Side-chain recognition between a minibinder and an EAL domain protein

The starting design is a three-helix, 76-residue minibinder that lays its first two helices against an EAL domain-containing protein from Hydrogenivirga sp. 128-5-R1-1. All structures and binding outcomes here are computed predictions, not measurements.

Target: MGVYRGDKRVGYEIFFGMEARNFPPREDLVNLHRNILFVKDRKDGFLLFLNVNLPTLIEEEDRLRELFRESEDIPFIAVLELTLEEIKEAFSKDAGELERVLNTARYEFPAPISFSGVSLTFEDYDLVRRFSPDYVKVSIKELSCLSPEAIETFVVMFEENTKSAVVFTHVESEEEFKKVPEEALWLGYYEEKLLKLNRSRL

Starting design: MSLQEEMDEALFEIRIELLEIAANNPDKDEAREFLKEAKRSVRKARENEDLDLLEEVLEKAEELAEEVEEALEEAQ

Binder L18, L19, A22 and L35 cover a largely hydrophobic patch around target F46, P75 and I77. Around this center, binder R15 and R43 form salt bridges with target D134 and E72, respectively, while binder R32, K39 and R46 hydrogen-bond to the target's backbone. Each mutant is made from the best binder so far, called the parent. Residues belong to the binder unless marked as the target's.

1. Mutant A22I/R32K, modelled against the target, shows a loss in affinity. On helix 1, I22 reaches target G45 but gives up target L47 and I77. On helix 2, K32 bonds to the backbone of target G45 and P75 instead of target R42 and K43. The binder shifts, perhaps because branched isoleucine fits poorly where alanine sat.

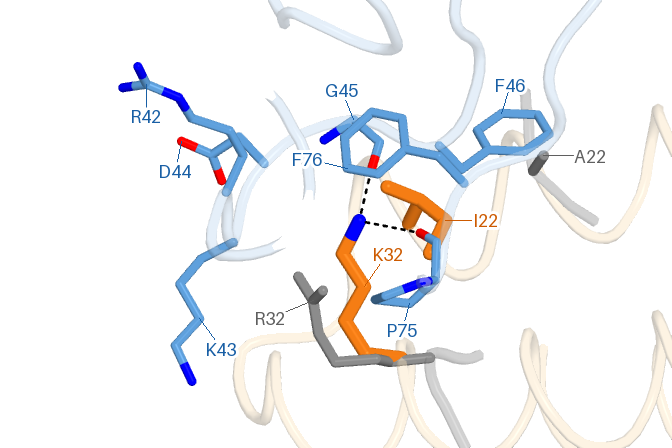
R32K and A22I near target K43, G45, F46 and P75, with old side chains gray, new ones orange and target residues blue. These views use one predicted model apiece and draw its polar contacts as dashes; the text follows the consensus of the predictions, so the two can differ.

2. The R40K mutant is predicted to bind the target far better. Arginine at this helix 2 site only grazes target E72, whereas lysine packs against it and forms a salt bridge with target D73. The shorter side chain seems to place its charge better against this acidic loop. D8 also gains contact with target Y107, and the mutant becomes the parent.

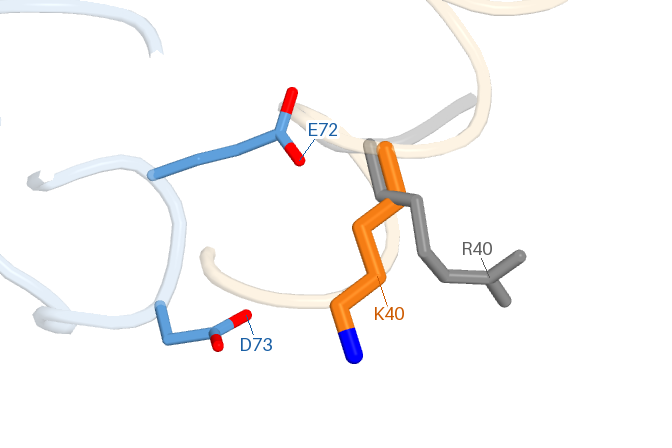
R40K beside target E72 and D73.

3. F12D/K28V is predicted to favor complex formation. On helix 1, a phenylalanine that hardly reaches target Y107 gives way to an aspartate that packs against it and hydrogen-bonds to it. Loop residue 28 has no stable target contact in either form. The new bond is a plausible cause, though neither mutation is tested alone. Both are carried forward.

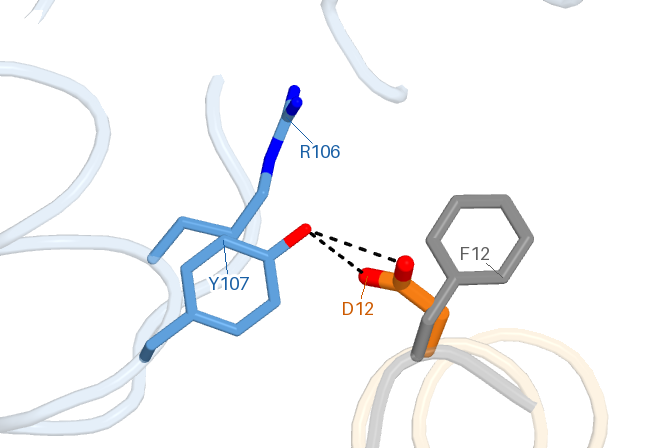
F12D beside target R106 and Y107.

4. The computed verdict on L11Q/D12N/A22Y/K36Y is greatly reduced binding. Q11 and N12 lose their packing against target Y107, although N12 keeps a hydrogen bond. Y22 leaves target L47 for the target's K43–F46 loop, and Y36 loses target P75. The new loop contacts apparently fail to repay the lost packing.

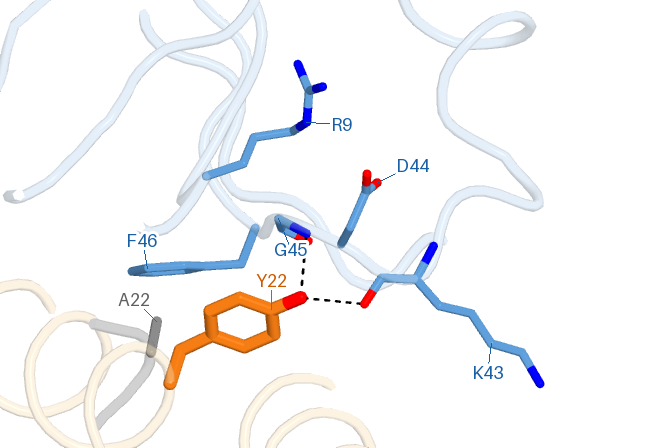
A22Y near target K43, D44, G45 and F46, with the parent laid onto the new pose.

5. With D12N/K39L, predicted binding appears sharply diminished. K39 on helix 2 donates hydrogen bonds to the backbone of target I74 and F76. Leucine's side chain cannot, and lies against target I77 and P110 instead. N12 loses the bond to target Y107 and the binder shifts, suggesting that these polar contacts help hold it in register.

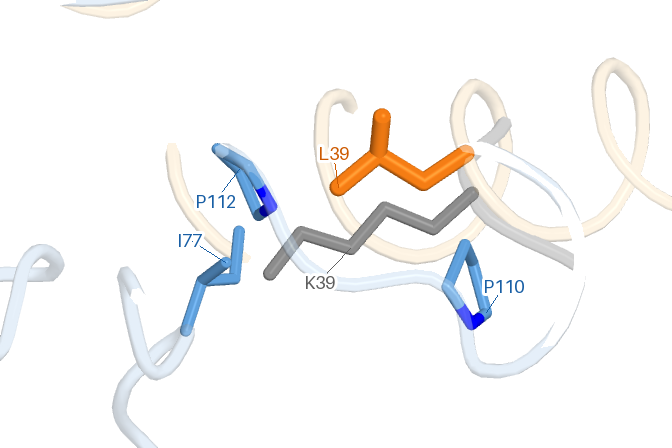
K39L near target I77, P110 and P112, with the parent laid onto the new pose.

6. Mutant A23K, modelled against the target, shows essentially no change in affinity. Alanine at this helix 1 site scarcely meets the target, while lysine reaches target R5 and bonds to the backbone of target E183. The cost of approaching a positive arginine may cancel that gain. The parent stands.

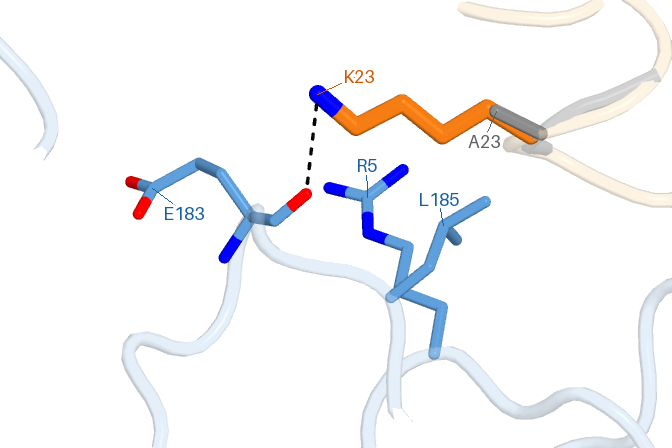
A23K near target R5, E183 and L185.

7. The P26V/L35I/K36N/K40Y mutant is predicted to bind worse. Loop residue 26 loses target F46, and I35 meets that ring at the expense of target P75, F76 and I77. N36 and Y40 make hydrogen bonds along the acidic loop, but the salt bridge from K40 to target D73 is gone. Any of these losses could contribute.

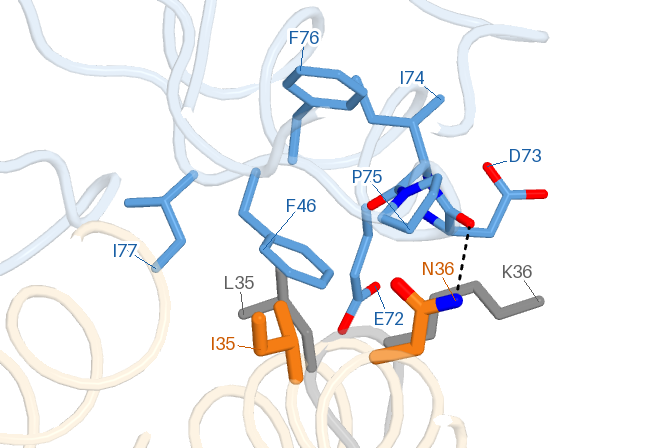
K36N and L35I near target F46, D73, P75 and I77.

8. R15Y/R46M is expected to strongly disfavor complex formation. Y15 on helix 1 retains target P112 but forfeits the salt bridge to target D134. M46 on helix 2 touches target Y107 without arginine's bonds to the backbone of target Y107 and E108. The binder moves, plausibly because two polar anchors disappear together.

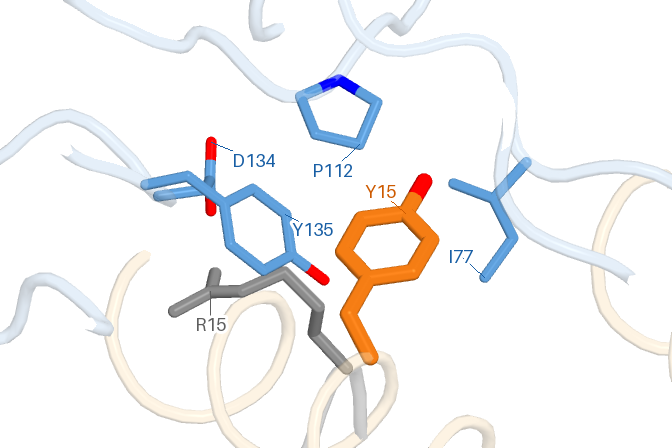
R15Y near target P112, D134 and Y135, with the parent laid onto the new pose.

9. The computed verdict on D8Y/A23K/L35F/L72Y is improved binding. Y8 stays against target Y107, K23 now forms a salt bridge with target E183, and F35 exchanges target F76 for target F46. Y72 brings helix 3 into the interface, packing against target R5 and E182 and hydrogen-bonding to both. The wider interface may explain the gain, though no single mutation can be credited. All four enter the parent.

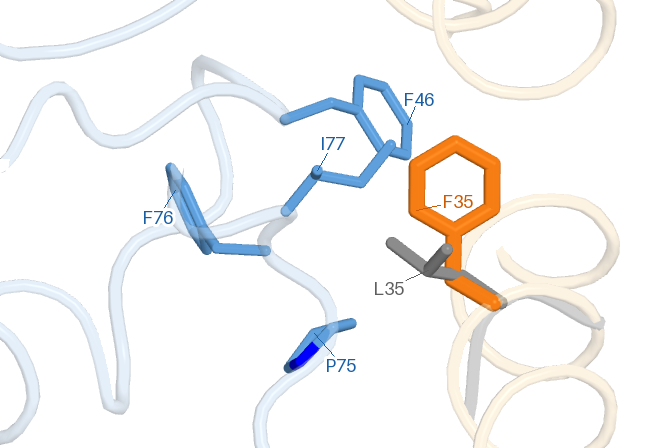
L35F among target F46, P75, F76 and I77.

10. With L11Q, predicted binding appears unaffected. Glutamine preserves leucine's packing against target Y107 and adds a hydrogen bond to its backbone. That bond may only repay the cost of stripping water from the amide, and the parent keeps L11.

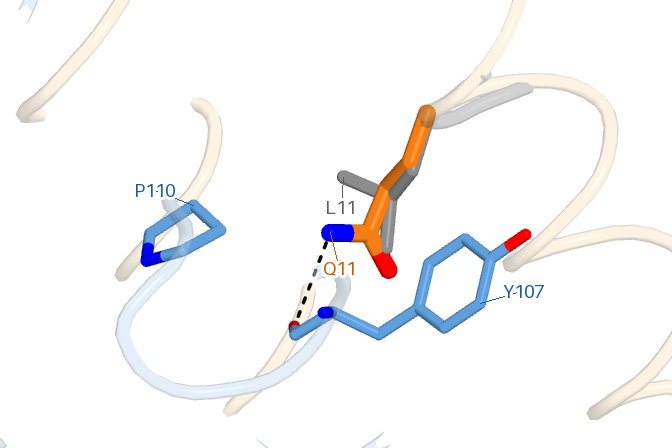
L11Q beside target Y107 and P110.

11. Mutant K23Q/R32Y/K36H/K39S, modelled against the target, shows a large loss in affinity. Y32 preserves arginine's packing but not its bonds to the backbone of target K43 and G45. The short S39 likewise loses the backbone of target I74 and F76. Q23 gives up the salt bridge to target E183, and H36 loses target P75. Packing alone seems a poor substitute for these polar contacts.

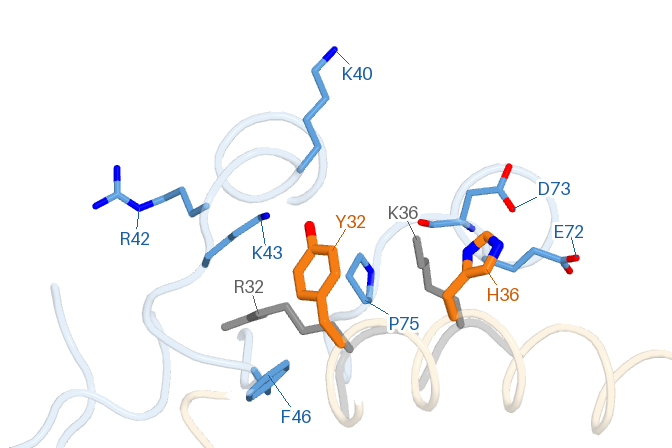
R32Y and K36H near target K43, F46, D73 and P75.

12. The D12W/K23R/F35H/R46F mutant is predicted to bind less well. W12 lies against target R106 and Y107 without aspartate's hydrogen bond, and R23 trades the salt bridge with target E183 for a bond to its backbone. H35 loses target F46, while phenylalanine at binder position 46 finds no lasting partner. The penalty may be spread over several sites.

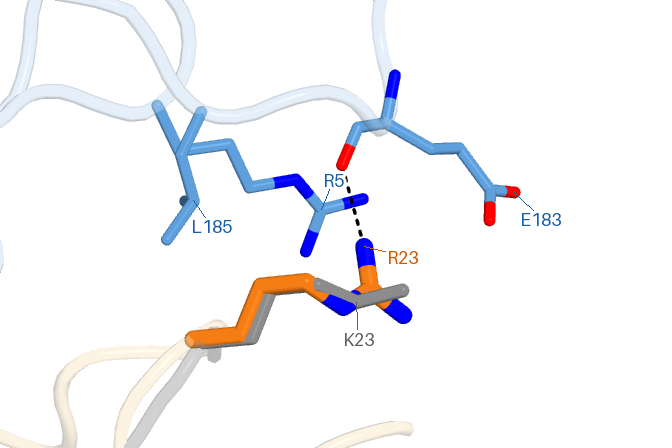
K23R near target R5, E183 and L185.

13. R46G is expected to strongly disfavor complex formation. Glycine removes the side chain that packs against target E108 and bonds to the backbone of target Y107 and E108. The mutant cannot be placed reliably on the target, so its contacts are unknown. This single mutation shows that R46 matters, probably as an anchor, although glycine may also weaken helix 2.

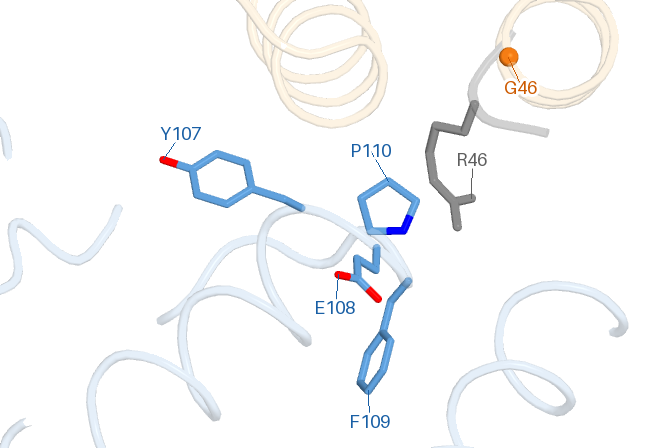
R46G near target Y107, E108, F109 and P110.

14. The computed verdict on F35V is essentially unchanged binding. Valine on helix 2 still meets target F46 and P75, though it falls short of target I77. A smaller hydrophobic group appears sufficient here. The parent retains F35.

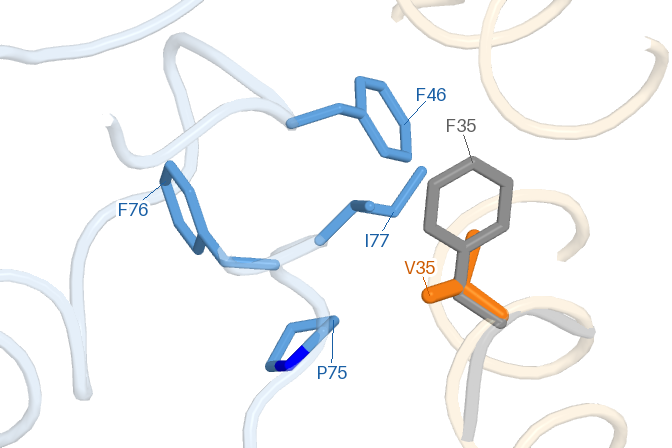
F35V among target F46, P75, F76 and I77.

15. With Y8A, predicted binding appears unaffected. Alanine on helix 1 touches target Y107, as tyrosine does, which suggests that the ring adds little. Y8 remains in the parent.

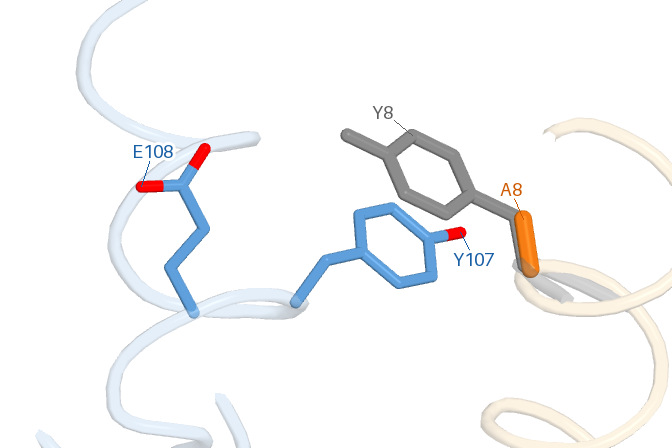
Y8A beside target Y107 and E108.

16. Mutant Y8F/D12E/K39Y/R46E, modelled against the target, shows a large loss in affinity. It alters two partners of target Y107 and replaces the backbone-binding K39 and R46. No reliable arrangement emerges, so new contacts cannot explain the result. Glutamate at position 46 lacks arginine's hydrogen-bond donors and might also repel target E108.

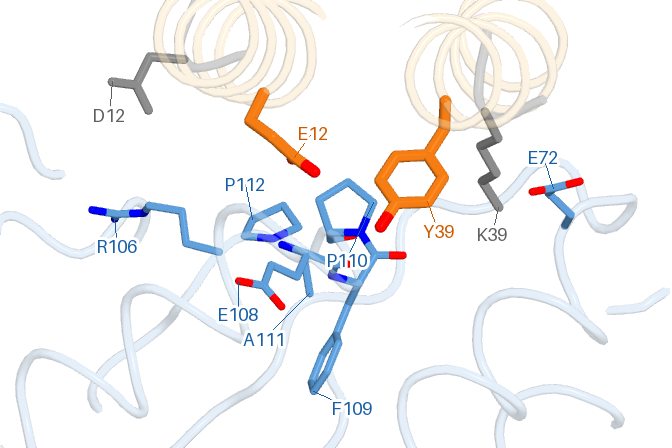
K39Y and D12E near target E72, R106, E108 and P110, with the mutant laid onto the parent's pose.

17. The L19V/K36E mutant is predicted to bind worse. L19 spans target I77, P112, D134 and Y135, whereas valine reaches only the last. E36 loses target P75 and puts a negative charge beside target D73. Thinner packing and charge repulsion are both plausible causes.

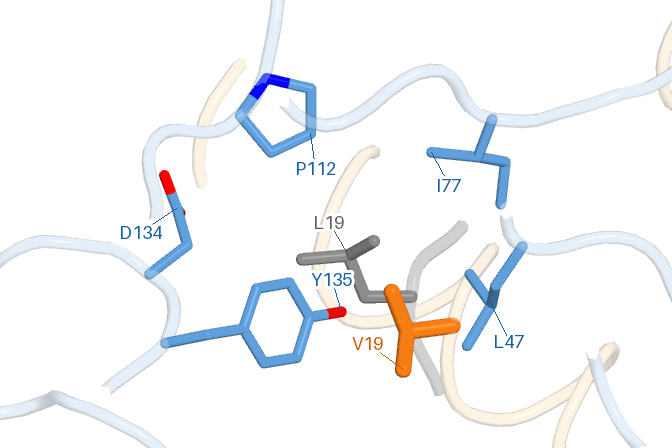
L19V near target I77, P112, D134 and Y135.

18. L19F/Y72F is expected to disfavor complex formation. F19 keeps leucine's partners and adds target L47. F72, lacking the hydroxyl, still touches target R5 but loses the hydrogen bonds to target R5 and E182. Loop residue N25 also loses target R9, V10 and F46. Either the missing hydroxyl or the extra bulk at position 19 could be responsible.

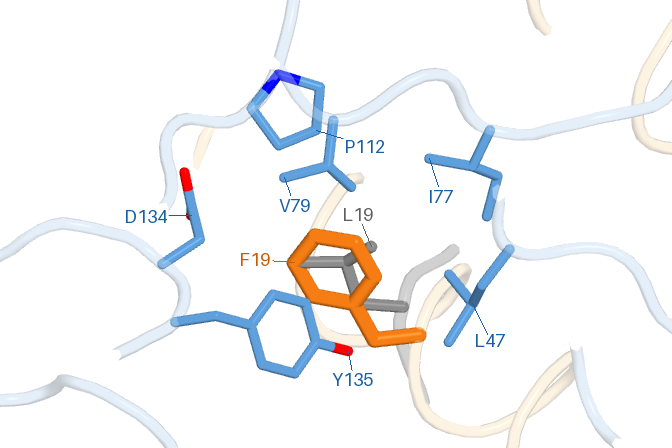
L19F near target L47, I77, P112 and Y135.

The best design is mutant 9, which carries D8Y/F12D/A23K/K28V/L35F/R40K/L72Y relative to the start. It is predicted to bind far better than the starting design, with a confidently modelled interface.

Final design: MSLQEEMYEALDEIRIELLEIAKNNPDVDEAREFFKEAKKSVRKARENEDLDLLEEVLEKAEELAEEVEEAYEEAQ

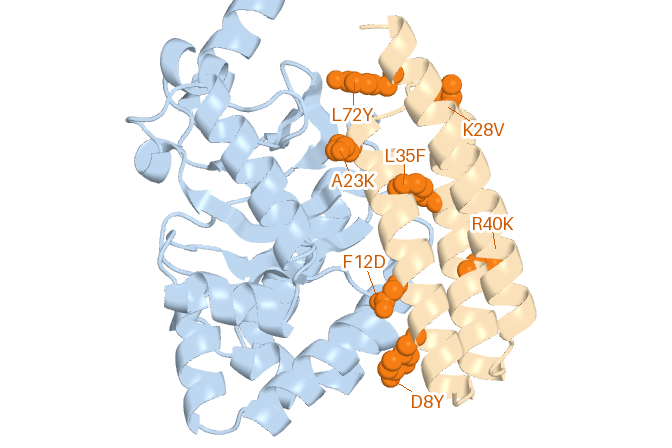
The final complex, with the target pale blue, the binder pale orange and side chains that differ from the start as orange spheres.

The predictions favor a hydrophobic center ringed by long, basic side chains. In the center, L18, L19, A22 and residue 35 cover target F46, L47, P75 and I77. Position 35 accepts phenylalanine or valine, while resizing L19 or enlarging A22 fares worse in every combination tried.

At the rim, the predictions favor R32, K39 and R46 bonding to the target's backbone, and R15 pairing with target D134. Of these, only R46 is tested alone. Lysine is clearly preferred to arginine at position 40, although its salt bridge is not among the final design's contacts. The improved designs also place D12 against target Y107, Y72 against target R5 and E182, and K23 against target E183, whereas positions 8 and 11 tolerate change.

The changes to avoid, by these predictions, are replacing the basic anchors with short, hydrophobic or aromatic residues and, less certainly, placing acidic side chains beside target D73 or E108.